The target is a NusB/RsmB/TIM44 domain-containing protein from Erysipelotrichia, possibly a single domain of a larger chain. Its site is a mostly helical surface, edged by loops, where hydrophobic side chains lie among charged ones.

Target sequence: MSTNNTRNQNQILAMSCIYDYLTRVEMGEDIDVKALLERVCDAPFADIDTFVSEVFIKVVRNHEEIVAMLQANMNKWKFSRLNRIAQSILLLSVAHYRYVGEVDRSAVIDIAVRMAKRYLDNADYKFINAVLDNTL

The binder was a 118-residue nanobody, numbered sequentially along its chain, which began as: QVQLQESGGGLVQAGGSLRLSCAGSGRTLSNVIIAWFRQAPGKEREFVSSIFVIVGIPVYRDSVKGRFTIARDNAANAVYLQMNSLKPEDTAVYYCAAEFNITGGYYWGQGTQVTVSS

Modelled complex:
């Protein structure tokens, strides 16, 4: 498997962890960060790629702050009304750029747009791009 | 646009099994998250399970983990929920929903009744 495929897989895993987390928050279930990571990544915590665990932990720890940053840059829409995939992509992107760091702004936006094109409706990537362009 | 149709519901004794199907038309399900929800009489609709279809990563609510299995069949453009060790508490209308519309929420199926007798 190429290095690019491994990087793409880690982005998908991070998004999936965030999605699972948001689902549990909505259900009012307790969040066990280690167990969630192990379940989604299907691996012991020690074997999980550090990018995945770090960015996910940053989302959990900074959830409200990240939502506030995004909400400030969303015209006519509430973050809470977005579908959960879109919420996950946006939270991942902000956590990646602002809290993990060591990545170009344009690279984070490109990653988010590629995910949006693959996992959301055709035109929805434009919304993701606009929000992140203003937020990051 | 996707249209979703559930099937496979019915009446079953406690401890029995059912397999629900969520078939999509109008769009391929391979690039979406499909979720199952259920609603018992007098209760709010609750999440049961989901699968990120393209990668095959499932999510389960804790009360069904180990008993229910969600899986995809891309050839049939469908997602299945295998429900084992059914309990009376699992009695509900089960809905599938597609999660890919950033501005409109879910596309919902019509629901299928599952009734588990003691």
């Amino acid at each position: 498997m190429s290095t690019n495929n491994t990087r793409n897989q880690n982005q998908i895993l991070a998004m999936s962890c965030i999605y699972d987390y948001l689902t549990r928050v909505e259900m009012g279930e307790d969040i066990d960060v280690k167990a969630l990571l192990e379940r989604v990544c299907d691996a012991p915590f020690a074997d999980i790629d550090t990018f995945v665990s770090e960015v996910f932990i940053k989302v959990v720890r900074n959830h409200e702050e990240i939502v506030a940053m995004l909400q400030a840059n969303m015209n006519k829409w509430k973050f809470s009304r977005l579908n959960r995939i879109a919420q996950s992509i946006l939270l991942l992107s902000v956590a990646h750029y602002r809290y993990v760091g060591e990545v170009d702004r344009s690279a984070v936006i490109d990653i988010a747009v590629r995910m949006a094109k693959r996992y959301l409706d055709n035109a929805d990537y434009k919304f993701i791009n606009a929000v992140l362009d203003n937020t990051l | 646009q996707v249209q979703l149709q559930e099937s496979g519901g019915g009446l079953v004794q406690a401890g029995g099994s059912l397999r629900l199907s969520c078939a999509g038309s109008g769009r391929t399900l391979s690039n979406v998250i499909i979720a199952w929800f259920r609603q018992a009489p007098g209760k709010e609709r609750e999440f049961v399970s989901s699968i990120f279809v393209i990668v095959g990563i499932p999510v389960y609510r804790d009360s069904v983990k180990g008993r229910f299995t969600i899986a995809r069949d891309n050839a049939a453009n469908a997602v299945y929920l295998q429900m084992n060790s059914l309990k009376p508490e699992d009695t509900a209308v089960y809905y599938c929903a597609a999660e890919f519309n950033i501005t409109g929420g879910y596309y919902w199926g019509q629901g299928t009744q599952v009734t588990v007798s003691s």

Nothing was measured in the lab; every structure and outcome here is a model's prediction.

In the starting design, CDR1 and CDR2 lay against the target's Tyr19, Ile85 and Tyr119, CDR3 reached its Trp77 and Phe127, and the framework covered its Thr23 and Met27. This design served as the current lead until a mutant outranked it.

N31F + Y107N was a poorer predicted binder. Asn31 in CDR1 had only grazed the target's Arg118 and Tyr119, and Tyr107 in CDR3 had no consistent contact. The mutant could not be docked with confidence, which such light contacts did not explain.

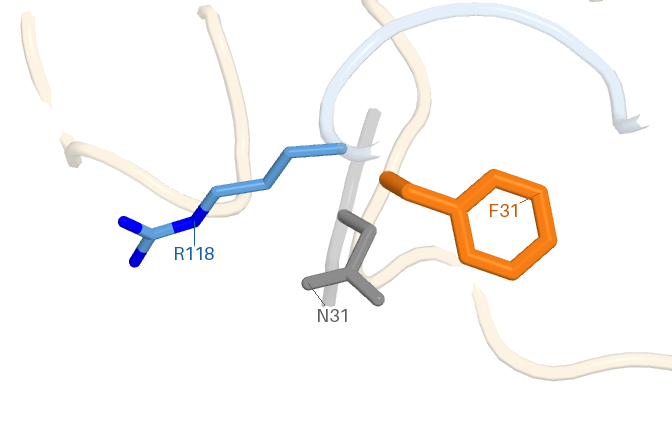
N31F near the target's Arg118, with the old side chain in gray, the new one in orange and target residues in blue. Dashes in these pictures mark polar contacts in a single prediction; the discussion ignores those that don't recur across predictions.

With F52Q + I102L, predicted affinity fell. Phe52 in CDR2 had rested on the target's Met15 and Tyr119, and Ile102 in CDR3 on its Ala86, Asp124, Phe127 and Ile128. No reliable pose emerged. A polar glutamine may have served poorly in place of the ring, or leucine's different branching may have fitted badly.

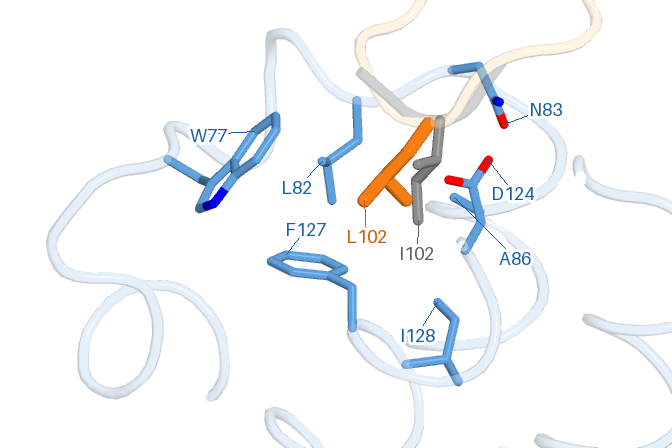
I102L among the target's Trp77, Ala86, Asp124, Phe127 and Ile128.

N31Y + Y107F also came out behind in the prediction, with its placement uncertain. Binder position 107 lost only a hydroxyl this time, so suspicion fell on the ring at position 31, beside the target's Arg118 and Tyr119, though it was not tested alone.

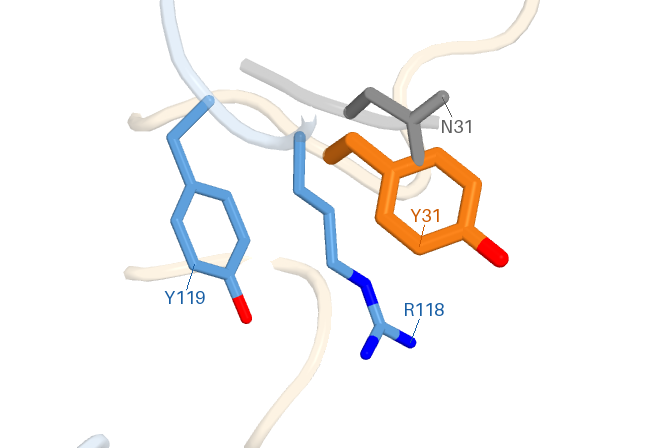
N31Y beside the target's Arg118 and Tyr119.

Predicted binding was weaker for V55M + V59H + F100W. The two CDR2 valines had touched the target's Ile12 (Val55) and its Tyr19 and Asp20 (Val59), while Phe100 in CDR3 had bonded backbone to backbone with its Asp121. All three side chains grew, so crowding was plausible, but there was no trustworthy pose to check.

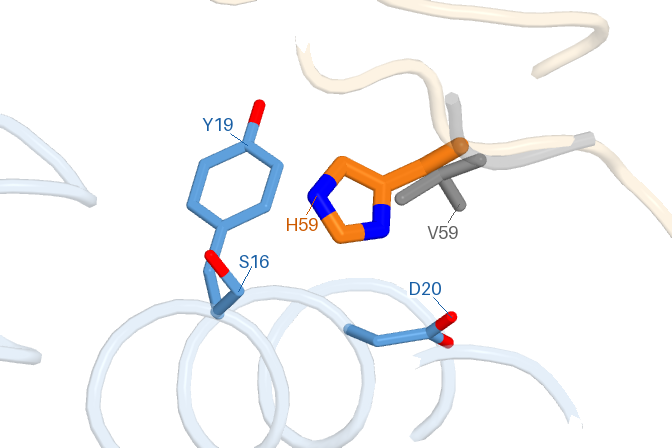
V59H near the target's Ser16, Tyr19 and Asp20.

F100S + Y106G made a poorer predicted binder, again without a dependable pose. Phe100's bond to the target's Asp121 needed no particular side chain, and Tyr106 had merely brushed its Arg84. Removing both rings may instead have loosened CDR3 itself.

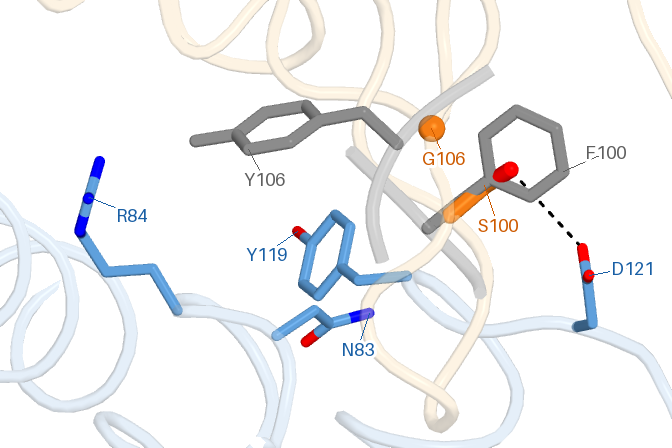
F100S + Y106G with the target's Asn83, Arg84, Tyr119 and Asp121.

For N101G + I102M + G105D, predicted affinity rose sharply. Gly101 kept the backbone hydrogen bond to the target's Asn83. Met102 still lay on the target's Asp124 and Phe127; it gave up Ala86, Ile128 and a hydrogen bond to Asp124, but reached Trp77 and bonded backbone to backbone with Asn83. Asp105 made a salt bridge to the target's Arg81, where glycine had made no lasting contact. Flexible methionine suits aromatic surfaces and aspartate complements arginine, but the credit could not be divided. This mutant became the current lead.

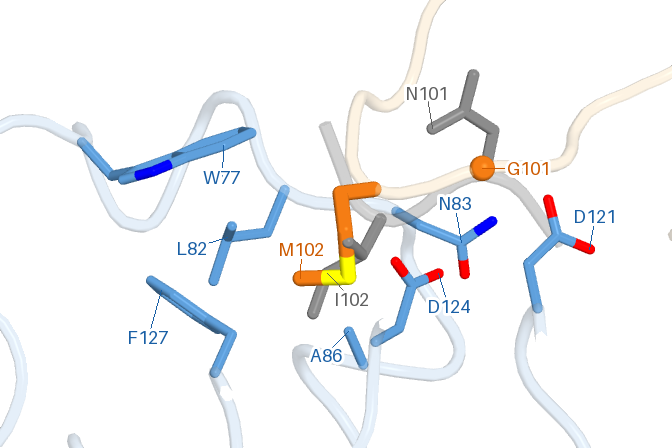
I102M + N101G near the target's Trp77, Asn83, Asp124 and Phe127.

N31I + I57T + F100L came out far behind in the prediction and could not be placed reliably. In the current lead, Asn31 now hydrogen-bonded to the backbone of the target's Leu120, which an isoleucine side chain cannot do. Ile57 in CDR2 had leaned on the target's Ser16 and Val40, while Phe100 hardly met the target.

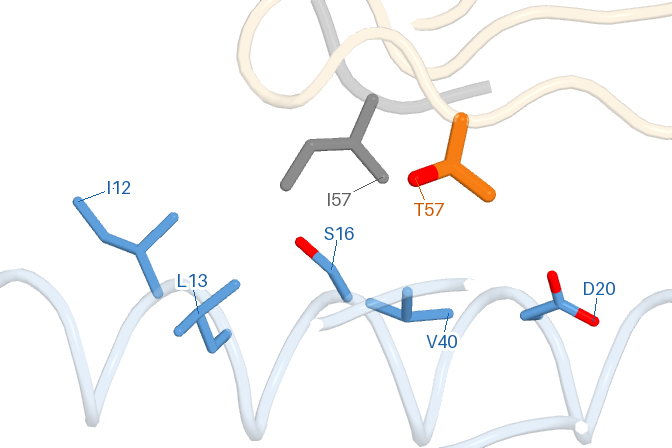
I57T near the target's Ser16, Asp20 and Val40.

R27Y + S50I + E99D was a much poorer predicted binder, with no convincing pose. Tyrosine removed the charge behind Arg27's salt bridge from CDR1 to the target's Asp121. Isoleucine added bulk where Ser50 in CDR2 had skimmed the target's Tyr19. Aspartate shortened Glu99 in CDR3, which had lain against the target's Asn83 and bonded to its Arg84 backbone. Any of these could have contributed.

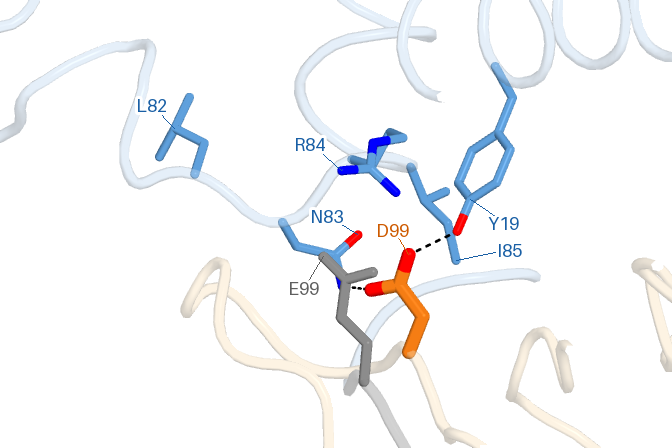
E99D beside the target's Asn83, Arg84 and Ile85.

Predicted affinity dropped steeply with N31Y + V59T + G104S, and the pose was unresolved. Asn31's bond to the target's Leu120 was again at stake, as was Val59's packing on the target's Tyr19, Asp20 and Thr23. Gly104 had paired with the backbone of the target's Arg81, perhaps in a conformation that serine adopts less easily.

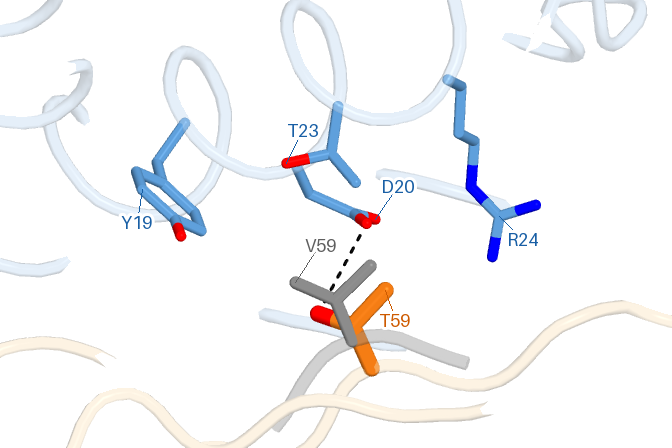
V59T with the target's Tyr19, Asp20, Thr23 and Arg24.

I57T + T103S came out ahead in the prediction. Thr57 only grazed the target's Ser16, Tyr19 and Val40, Ser103 stayed against its Trp77 as threonine had, and framework Arg61 left its Met27. These contacts did not explain the gain, but they suggested that isoleucine's packing at binder position 57 was dispensable. Both substitutions were carried into the current lead.

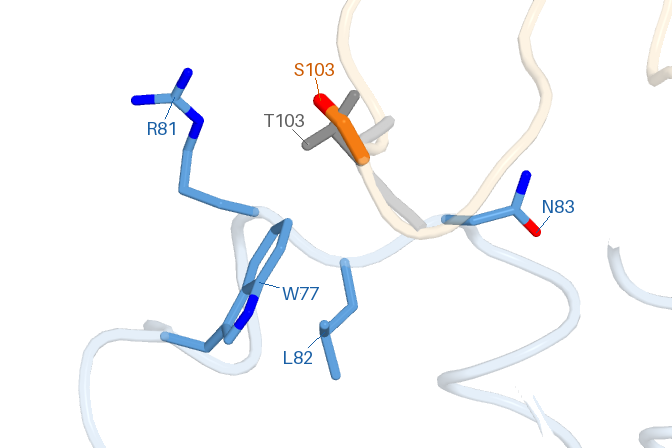
T103S beside the target's Trp77, Arg81, Leu82 and Asn83.

Predicted binding was far weaker for I33A + S50I + M102N, which found no credible pose. Ile33 in CDR1 had covered the target's Tyr19 and Ile85, Ser50 now hydrogen-bonded to that tyrosine, and Met102 lay among the target's Trp77, Ala86, Asp124 and Phe127. The mutant probably sacrificed both hydrophobic contacts along with the bond.

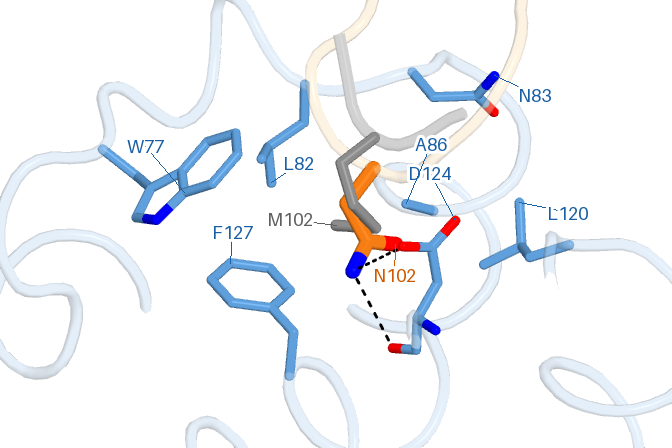
M102N among the target's Trp77, Ala86, Asp124 and Phe127.

E99Y + D105T fell far behind in the prediction. Tyr99 kept glutamate's contacts with the target's Asn83 and Arg84 backbone and added packing on Arg84. Thr105, however, lost the salt bridge to the target's Arg81, and the binder's Asn31 let go of the target's Tyr119 and Leu120. The missing charge pair was a likely cause, although the bulky tyrosine may also have shifted the binder.

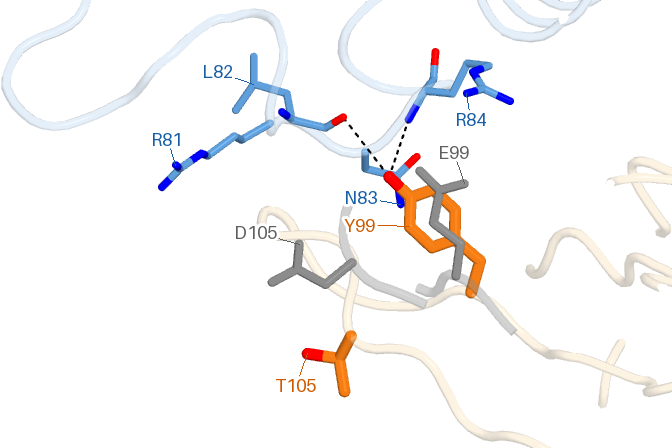
E99Y + D105T near the target's Arg81, Asn83 and Arg84.

N31I + V55L was a far poorer predicted binder. Asn31 had bonded to the backbone of the target's Arg118 and Leu120 and rested on its Tyr119; Ile31 held none of these. Leu55 kept the target's Ile12 but lost Tyr119. The wider interface shifted too: the binder's Val32 gained the target's Ile85 and Tyr119, Phe52 traded Ile85 for Ser16, and Ser50 and Val59 lost their hold on Tyr19. The asparagine may have kept these loops in register.

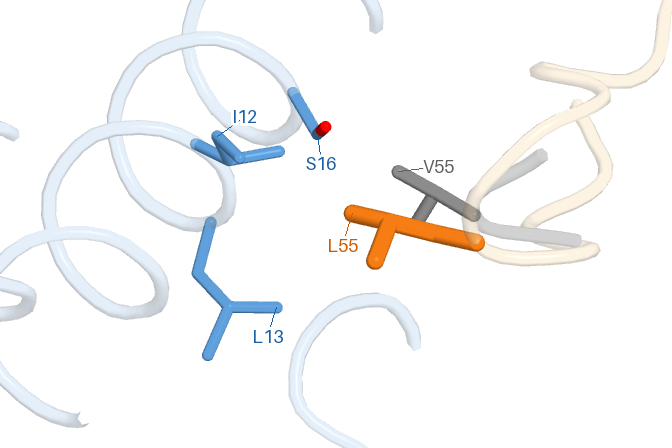
V55L near the target's Ile12, Leu13 and Ser16, with the old binder laid onto the new pose.

With N31V + G101N, predicted affinity fell heavily and docking was inconclusive. Valine could not replace Asn31's side-chain hydrogen bonds. Gly101 had bonded through its backbone to the target's Asn83 and Asp121, and restoring the original asparagine may have strained the remodelled loop.

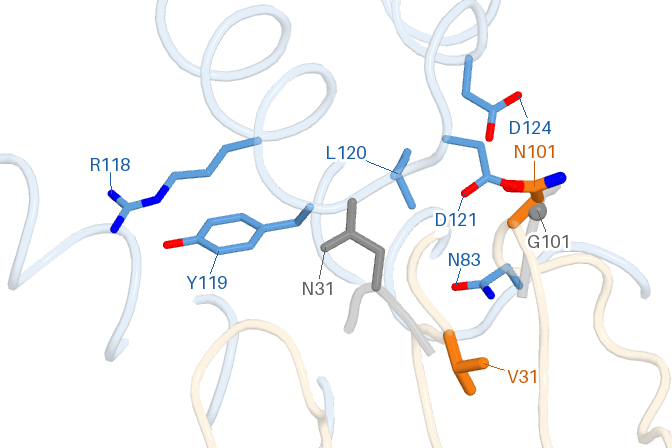
G101N + N31V near the target's Asn83, Tyr119, Leu120 and Asp121, with the mutant laid onto the earlier design's pose.

N31S + F52M gave much weaker predicted binding. Ser31, though polar, only brushed the target's Tyr119 and Asp121, probably being too short to make asparagine's bonds. Met52 kept the target's Ile85 and reached its Ser16 and Tyr19, but lost phenylalanine's contact with Tyr119. Both substitutions thus loosened the grip on the same target tyrosine.

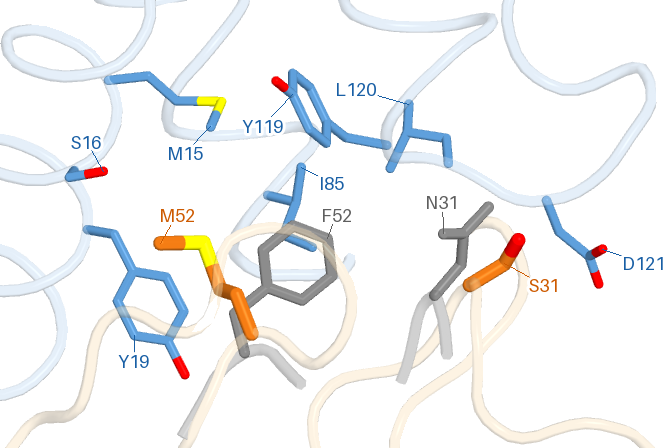
F52M + N31S with the target's Ser16, Tyr19, Ile85 and Tyr119.

I54E + M102I came out behind in the prediction. Glu54 in CDR2 stayed on the target's Tyr119 and added a salt bridge to its Arg118. Ile102 kept most of methionine's contacts, losing the target's Ala86 while gaining a backbone hydrogen bond to its Asp124. Elsewhere, the binder's Arg61 returned to the target's Met27, but Asn31 lost its bond to the target's Leu120. A new salt bridge was not enough, perhaps because it came at that bond's expense.

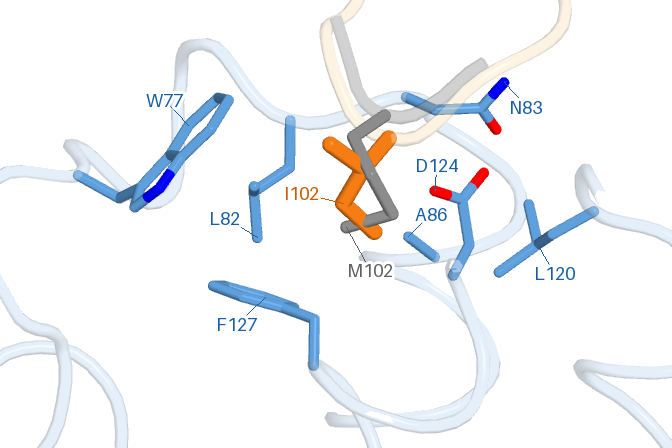
M102I among the target's Trp77, Ala86, Asp124 and Phe127.

V55L + E99Q was a better predicted binder and became the current lead. Leu55 touched the target's Ile12 and Tyr119, as valine had. Gln99 preserved the contact with the target's Asn83 and the bond to its Arg84 backbone, suggesting that glutamate's reach mattered more than its charge. The binder's Phe52 also gained the target's Tyr19, a modest change that only partly explained the result. Leucine's acceptance here pointed to N31I as the likelier problem in their earlier pairing.

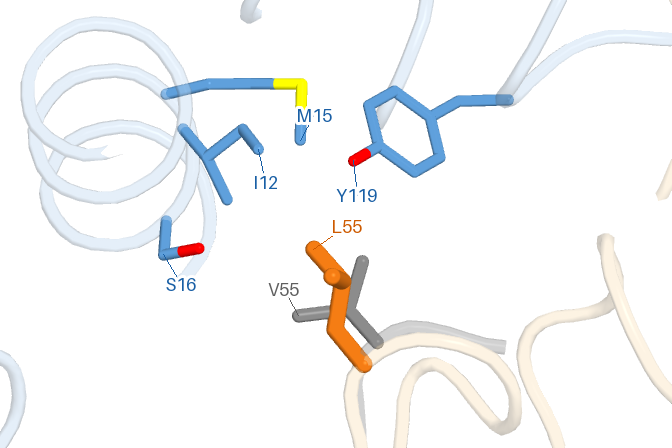
V55L with the target's Ile12, Met15, Ser16 and Tyr119.

That mutant was the best design overall, with a confidently modelled interface and far stronger predicted binding than the start. It carried V55L + I57T + E99Q + N101G + I102M + T103S + G105D.

Final sequence: QVQLQESGGGLVQAGGSLRLSCAGSGRTLSNVIIAWFRQAPGKEREFVSSIFVILGTPVYRDSVKGRFTIARDNAANAVYLQMNSLKPEDTAVYYCAAQFGMSGDYYWGQGTQVTVSS

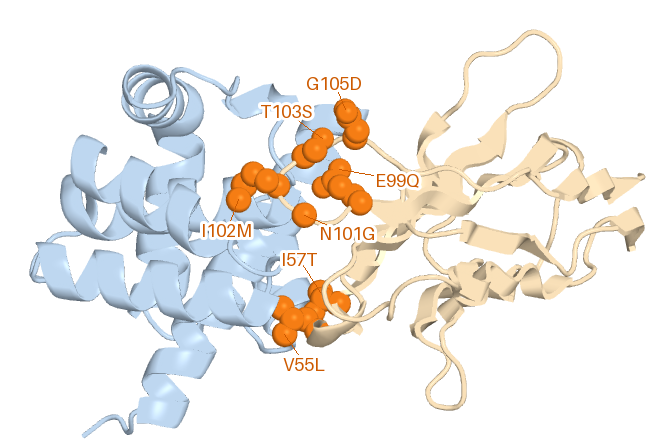
The final complex, with the target in pale blue, the binder in pale orange and the side chains that differ from the start as orange spheres.

Since no substitution was tested alone, what the predictions favor is best read as a pattern. In CDR3, they favor a flexible hydrophobic Met102 against the target's Trp77 and Phe127, an acidic Asp105 facing its Arg81, and a long polar Gln99 reaching its Arg84 backbone. Small residues at binder positions 101, 103 and 104 accompany these, with the glycines bonding through their backbones to the target's Asn83 and Arg81.

In CDR1 and CDR2, the predictions favor Asn31 for the backbone of the target's Arg118 and Leu120, Arg27 for its Asp121, and a small hydrogen-bonding Ser50 for its Tyr19. The binder's hydrophobic Ile33, Phe52, Ile54, Leu55 and Val59 cover the target's Ile12, Tyr19, Ile85 and Tyr119. Framework Phe47 on the target's Met27 and Asp62 paired with its Arg24 complete the interface, though neither was varied.

The clearest thing to avoid is replacing the binder's Asn31: every mutant that did so came out behind in the prediction, whether the replacement was aromatic, aliphatic or serine. The predictions also disfavored mutants that removed Phe52's ring, Asp105's charge or Met102, replaced Phe100, or put isoleucine at binder position 50.